# Exploring a minibinder's interface with a MOSC domain-containing protein

The target is a MOSC domain-containing protein.

Target sequence: MGRVTAVRRYPVKSMLGEALTAVRVTERGLDGDRRFGVLDELGAVASAKHPRKWGSLLRCRSELADPDTARVVLPDGTVLHCGDAELDKRLSDLLRRRVVVSDSPPQQAVLERAVPDYQGGMPEVLRDNVFVDETGDAITSGRIAAGTFFDYGMVHLVTTSSLHRLRANYPAEDFDARRFRPNLVIDTPDDPGFVEDAWLGRTLRVGEVQFQVTLPTPRCAVPTLQHGELPAAPGVMRAVAREHRVPVLNLGPLSCVGVYLDVVRPGVIRVGDEVSPTE

Starting binder: MLEDIYEIVLEALSADEDEQIEVFESNQGKFDELMNELLEKSDDDDDNDELDEFIDFQDMLFDIYIEIIKKK

Predicted complex (target, then binder):
């Protein structure tokens, strides 16, 4: 039992997004969500999971401008549309490499991810599966879902009770929901925290839309990075690792905030809509 | 301890498609054991570098696992 308190989408992958009062949800997620990505000249899709290469994208904000276009607010406040050569130039200057903004994911798109830097160095057996890029980081790469700029799930949900429980136990840390890049924030004031765990495997009604709650959402280092004016907060994920590890598939417990949703019945979601598990 | 985790990932990547999920299933307890050790170490000596690295590694394991099951 809860109510939608925030709806957010992220038209350009790895940029900040926009708050909405209402959104159409289809089988492909929220309308306009991850419609665009930033590609380098080798066809790699930019991801904040490689923070030395791509982390500056979290200083940009994207918003849908009309049904088929988006615009980007650069760190200096300049607003440019996706498709404008000037945007590509300004992002290339920001990232210090040639990039373009594209609404067409490459057929064999590769998502670059920095391999964590371990004490004792990288074991010999993994060196054939990674490379060291121009930033000096060891990089592994994976494919993105066909025809999208999403990593795995298309809709992410977080509850206010989960964030409140983290804040109560770690009051010095910043658990602003925006760090977790959710599509939906659900106000659940009567629950003690992590109530979305009880929804796993169930159907969830949110306004006109029905979702299947599929998996807990494991979190990477991205919530700890600077997000626009939100400063870097390295303790955020340490708190999650201490407080909320949840079994995910056959990997055992992982550090999770929120859940992934698959769309069962399309429709419109509005801020203030009721949220309830069904069946 | 991380070397053991790397070996598990390499074993999974090397296994036949039918066996890859079983490799992760057989080893899932080891990931949580290391996390618990790192959390305890962090409490004792306030050194968080290895903890931070492993947290991000767990998300990388999820990404790898998802790519494996997408091939099915």
């Amino acid at each position: 039992m809860g109510r939608v308190t925030a709806v957010r989408r992220y038209p350009v992958k790895s940029m900040l997004g926009e708050a909405l009062t209402a959104v159409r949800v289809t089988e492909r997620g929220l309308d306009g969500d991850r419609r665009f990505g930033v590609l380098d000249e080798l066809g790699a899709v930019a991801s904040a999971k490689h923070p030395r290469k791509w982390g500056s994208l979290l200083r940009c904000r994207s918003e849908l401008a009309d049904p088929d276009t988006a615009r980007v607010v650069l760190p200096d406040g300049t607003v440019l549309h996706c498709g404008d050569a000037e945007l590509d130039k300004r992002l290339s200057d920001l990232l210090r490499r040639r990039v373009v903004v594209s609404d067409s994911p490459p057929q064999q798109a590769v998502l670059e991810r920095a391999v964590p830097d371990y004490q004792g160095g990288m074991p010999e057996v993994l060196r054939d599966n990674v490379f060291v890029d121009e930033t000096g980081d060891a990089i592994t790469s994976g494919r993105i879902a066909a025809g999208t700029f999403f990593d795995y799930g298309m809709v992410h949900l977080v509850t206010t009770s989960s964030l409140h429980r983290l804040r109560a136990n770690y009051p010095a840390e910043d658990f602003d929901a925006r760090r977790f890049r959710p599509n939906l924030v659900i106000d659940t004031p009567d629950d003690p925290g992590f109530v979305e765990d009880a929804w796993l495997g169930r159907t969830l009604r949110v306004g006109e839309v029905q979702f299947q709650v599929t998996l807990p959402t494991p979190r990477c280092a991205v919530p700890t990075l600077q997000h626009g004016e939100l400063p870097a907060a390295p303790g955020v994920m340490r708190a999650v690792a201490r407080e909320h590890r949840v079994p995910v598939l056959n990997l055992g417990p992982l550090s999770c905030v929120g859940v992934y949703l698959d769309v069962v019945r399309p429709g419109v979601i509005r801020v203030g809509d009721e949220v309830s598990p069904t069946e | 301890m991380l070397e053991d985790i790397y070996e598990i990932v390499l074993e999974a990547l090397s296994a036949d498609e039918d066996e890859q999920i079983e490799v992760f299933e057989s080893n899932q307890g080891k990931f949580d054991e290391l996390m618990n050790e790192l959390l305890e170490k962090s409490d004792d000596d306030d050194d968080n570098d290895e903890l931070d690295e492993f947290i991000d590694f767990q998300d990388m394991l999820f990404d790898i696992y998802i790519e494996i099951i997408k091939k099915k």

All structures and outcomes here come from comparing computed predictions, not from measurements.

## F57->W

What does a larger ring do in the binder's fourth helix?

Result: F57->W makes no appreciable predicted difference, so the starting design remains the parent, the design that each change builds on. Phenylalanine rests against target Y118, whereas tryptophan meets target V115 and P116, apparently trading one useful contact patch for another.

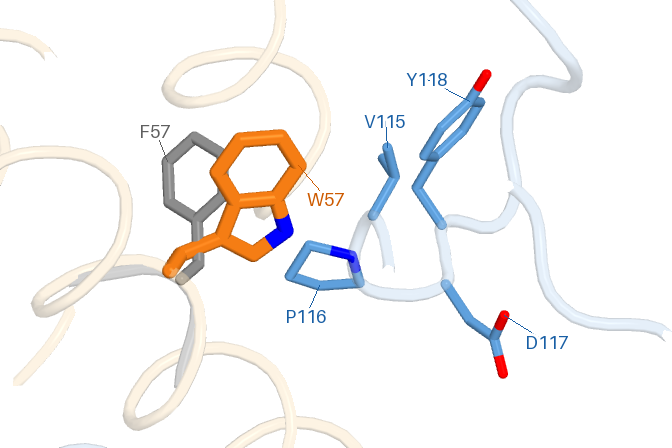
F57->W near target V115, P116 and Y118, with the old side chain gray, the new one orange and target residues blue. Here and below, any dashes link polar atoms that lie close in one sampled model; the text follows the consensus of the predictions, so the two can differ.

## L10->I

Does branching the side chain closer to the backbone matter in the first helix?

Result: L10->I brings a predicted gain, and this candidate becomes the parent. Leucine touches target V125, while isoleucine lies against target P123 and L126, possibly a better nonpolar fit. Binder Y6 also gains a hydrogen bond to the backbone of target P116.

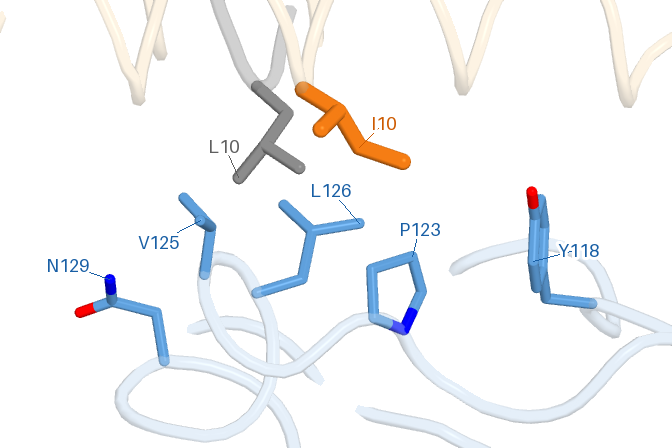
L10->I beside target P123, V125 and L126.

## D59->F

Can an aromatic ring replace a charge in the fourth helix?

Result: The prediction for D59->F is about even, and the parent stays. Aspartate forms salt bridges with target K49 and R113. Phenylalanine gives these up but contacts target K49, P218, R219 and C220, so broader packing may offset the lost charge pairing.

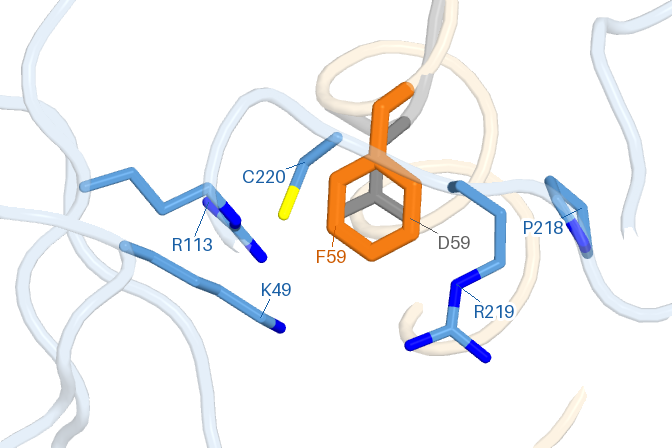
D59->F among target K49, R113, P218, R219 and C220.

## M60->D

What happens when the neighboring methionine becomes a short acid?

Result: M60->D yields a predicted gain and is carried forward. Methionine touches target R113, V115 and T140. Aspartate keeps only the arginine but forms a salt bridge with it, while binder D59 loses its own bridge to that residue. Position 60 may be the better place from which to pair with this positive charge.

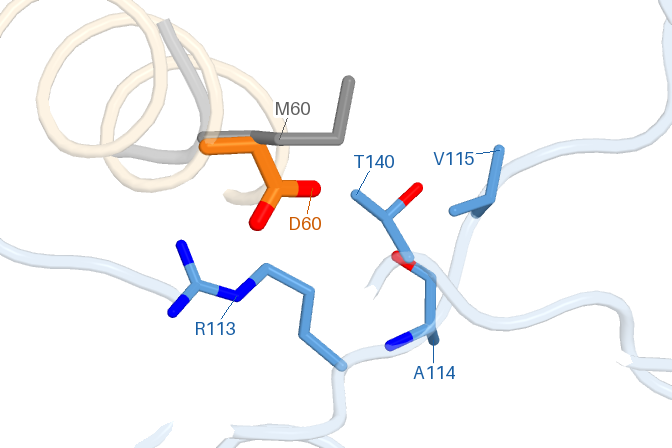
M60->D near target R113, V115 and T140.

## D43->I and L51->F

How does the binder respond to more hydrophobic bulk in its third and fourth helices?

Result: D43->I with L51->F causes a large predicted loss, and neither is kept. Binder position 43 still touches target R242 but loses the salt bridge. At position 51, leucine contacts target R238, and phenylalanine adds target M237 and A241. Lost charge pairing or crowding could be responsible, but this candidate cannot separate them.

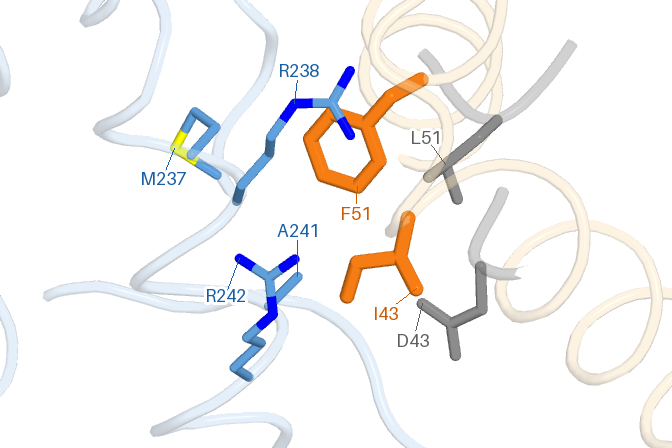
D43->I and L51->F by target M237, R238, A241 and R242, with the old binder overlaid on the new pose.

## Q58->E and D59->F

What if the negative charge moves back one position and a ring takes its place?

Result: Q58->E with D59->F gives a predicted loss, so the parent stands. Glutamate gains a salt bridge to target R245 but lacks glutamine's hydrogen bond to the backbone of target S255. Phenylalanine again sacrifices the bridge to target K49. Since D59->F alone is neutral, suspicion falls on Q58->E, although that comparison involves an earlier parent.

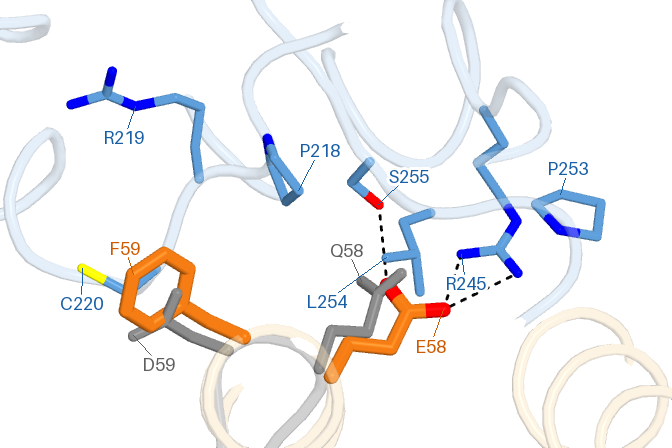
Q58->E and D59->F near target P218, C220, R245 and S255.

## N48->Y and L61->F

What do two new aromatic rings do in the fourth helix?

Result: A predicted gain follows from N48->Y with L61->F, and both join the parent. Tyrosine lies against target R238, as asparagine does. Phenylalanine settles against target L251, which leucine only grazes, and binder G29 gains a backbone hydrogen bond with that same residue. Either ring could improve packing, so neither gets sole credit.

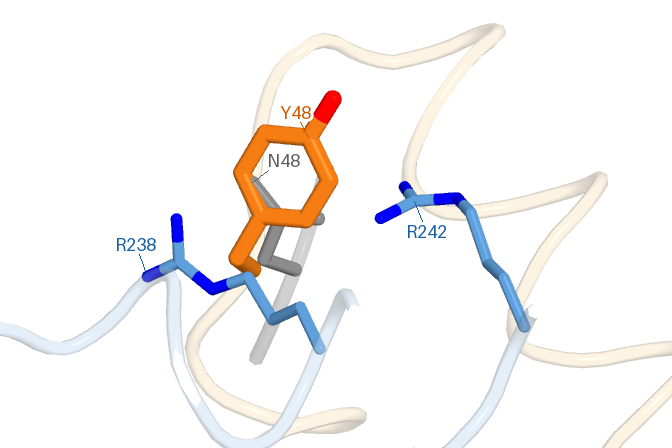
N48->Y beside target R238 and R242.

## E3->D

Does the length of an acid in the first helix matter?

Result: E3->D leaves the prediction essentially unchanged and is not adopted. Glutamate touches target Y118, while the shorter aspartate finds no consistent partner, suggesting that this contact contributes little.

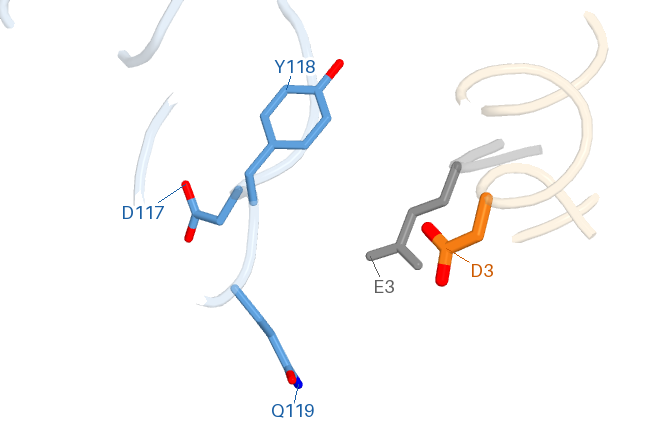
E3->D near target D117, Y118 and Q119.

## E3->Q

What about keeping that side chain's length and removing its charge?

Result: E3->Q is a predicted tie, and the parent stays. Glutamine only brushes target Y118 and Q119, while binder Y6 picks up contact with target Y118. The charge at binder position 3 seems dispensable.

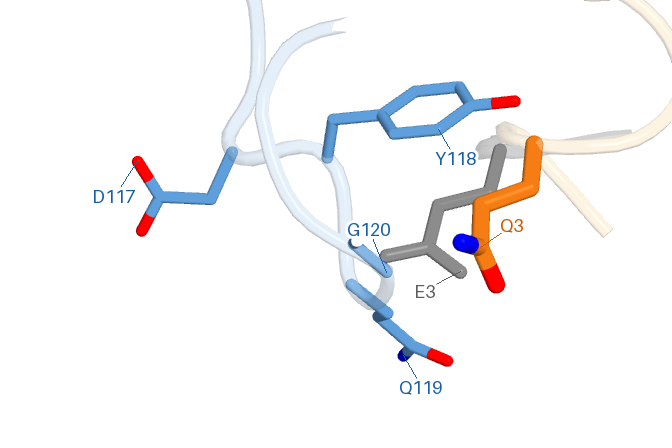
E3->Q alongside target Y118 and Q119.

## E3->D and D43->I

How does the shorter acid combine with isoleucine in the third helix?

Result: E3->D with D43->I produces no clear predicted shift, and neither is retained. Aspartate scarcely reaches target Y118, and isoleucine replaces the salt bridge to target R242 with a glancing contact. That bridge looks optional in this parent, which hints that L51->F is behind the loss seen when it accompanies D43->I.

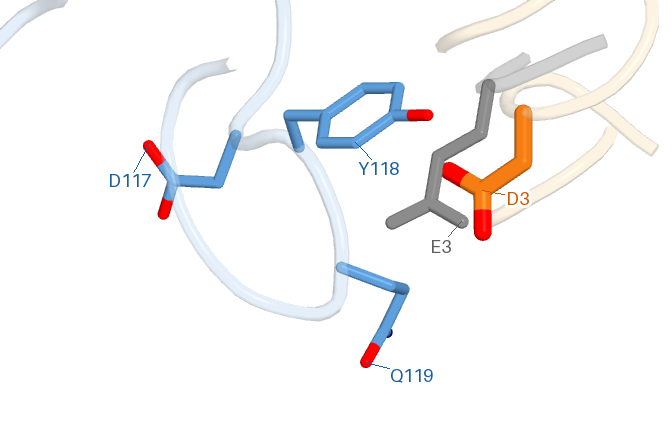
E3->D with target D117, Y118 and Q119.

## L51->F and Q58->E

What comes of adding both a ring and an acid to the fourth helix?

Result: L51->F with Q58->E suffers a large predicted loss and is dropped. Phenylalanine again spreads onto target M237 and A241, while binder D52 loses its salt bridge to target R238. Glutamate pairs with target R245 but forfeits glutamine's hydrogen bonds to target R219 and S255. Unlike an amide, a carboxylate cannot donate hydrogen bonds, which may explain part of the loss.

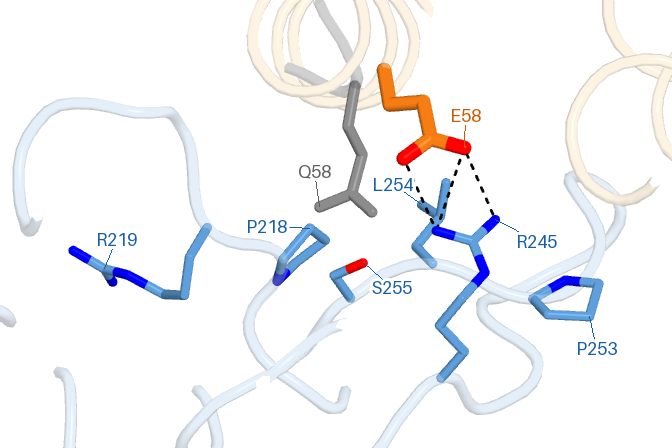
Q58->E among target R219, R245, L254 and S255.

## D56->N

Does swapping an acid for its amide matter midway along the fourth helix?

Result: With D56->N the prediction holds steady, and the parent is unchanged. Asparagine keeps the hydrogen bond to target A221's backbone and adds one to target K49's. Binder D60 switches its salt bridge from target R113 to K49, in what looks like an even exchange.

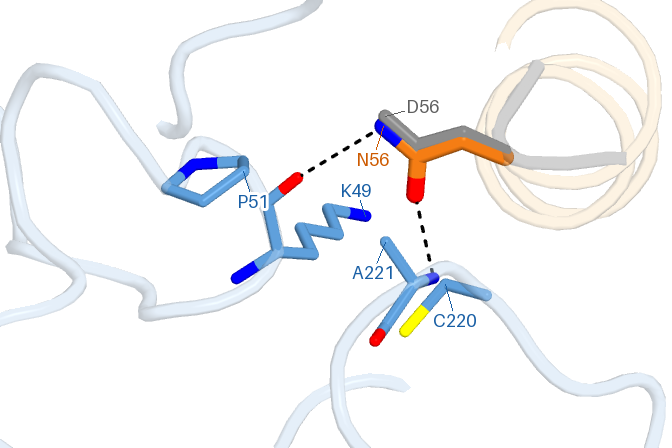
D56->N near target K49 and A221.

## D43->I and D56->N

What if both of these acids lose their charge?

Result: D43->I with D56->N is predicted to be level with the parent, which stays. The salt bridge to target R242 disappears, and asparagine again bonds to the backbone at target K49 and A221. Neither charge appears essential.

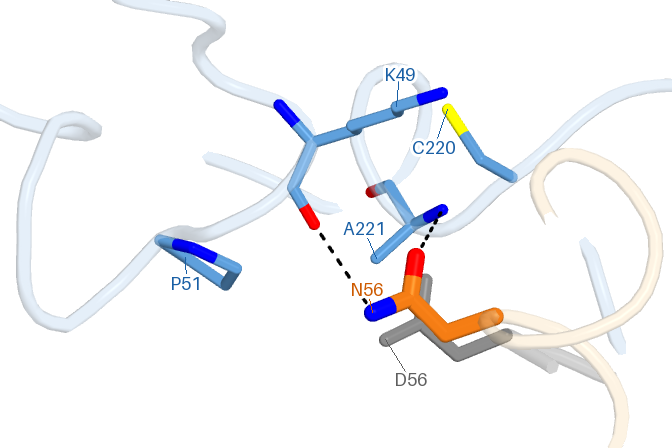
D56->N beside target K49, C220 and A221.

## L2->V

How does a smaller hydrophobic residue fare at the start of the binder?

Result: L2->V is neutral in the prediction and is not taken forward. Valine touches target P116 just as leucine does, so either seems adequate for this nonpolar contact.

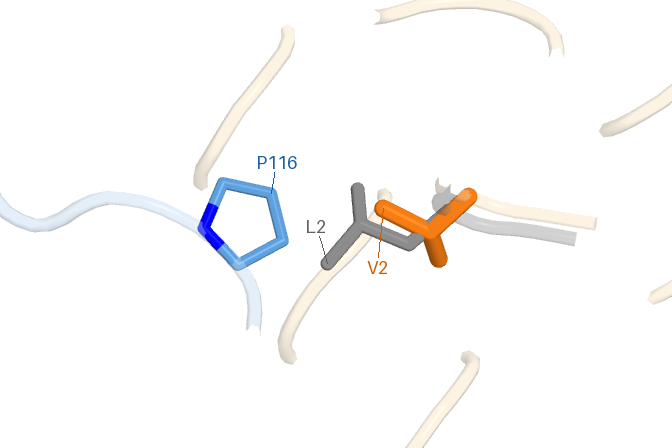
L2->V next to target P116.

## E25->D and D52->A

What follows from shortening an acid in the second helix and removing one from the fourth?

Result: E25->D with D52->A leads to a large predicted loss, leaving the parent in place. Binder position 25 keeps its hydrogen bond to target N250, but alanine cannot preserve the salt bridge to target R238. That missing bridge is a plausible cause, though binder G29 also loses its backbone bond to target L251, and neither change is tested alone.

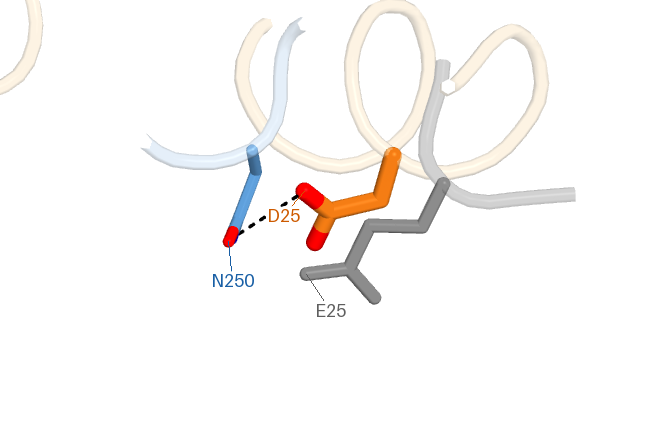
E25->D beside target N250.

## I55->F

How does a ring compare with a branched side chain in the middle of the fourth helix?

Result: The predicted loss from I55->F is large, and isoleucine stays. Isoleucine sits against target M237, R238 and A241. Phenylalanine also reaches target C220, A221 and S255, but binder D52 loses its bridge to target R238. The extra bulk may disturb the neighboring charge pair, so touching more of the target need not help.

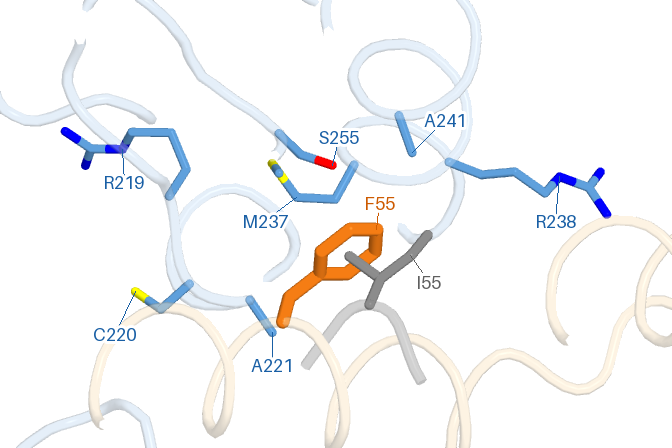
I55->F among target C220, A221, M237, R238, A241 and S255.

## The final design: L10->I, N48->Y, M60->D and L61->F

The best design overall combines these four changes. It shows a large predicted gain over the start, and its interface is modelled with confidence.

Final sequence: MLEDIYEIVIEALSADEDEQIEVFESNQGKFDELMNELLEKSDDDDDYDELDEFIDFQDDFFDIYIEIIKKK

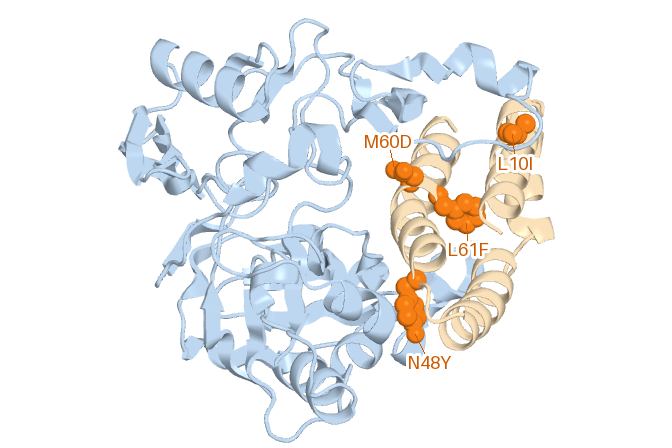
The final complex, with the target pale blue, the binder pale orange and side chains that differ from the start as orange spheres.

## What this target wants from a binder

The predictions favor a fourth helix that mixes nonpolar packing with well-placed acids. Binder I55 meets target M237 and A241, F62 meets target Y152, L215, P218 and V248, and Y65 covers target L249 and L251, though the latter two binder positions are never varied. Aromatics at binder positions 48 and 61 are favored as a pair, and isoleucine is preferred to leucine at position 10 in the first helix.

Among polar residues, the favored arrangement pairs binder D60 with target R113 and binder D52 with target R238, while binder Q58 hydrogen-bonds to target R219 and S255. Binder positions 2, 3, 43, 56, 57 and 59 appear more tolerant.

The predictions argue against phenylalanine at binder position 55 and, on the evidence of paired changes only, against phenylalanine at 51 and glutamate at 58. They also favor protecting the bridge from binder D52 to target R238, whose disappearance repeatedly accompanies a large predicted loss.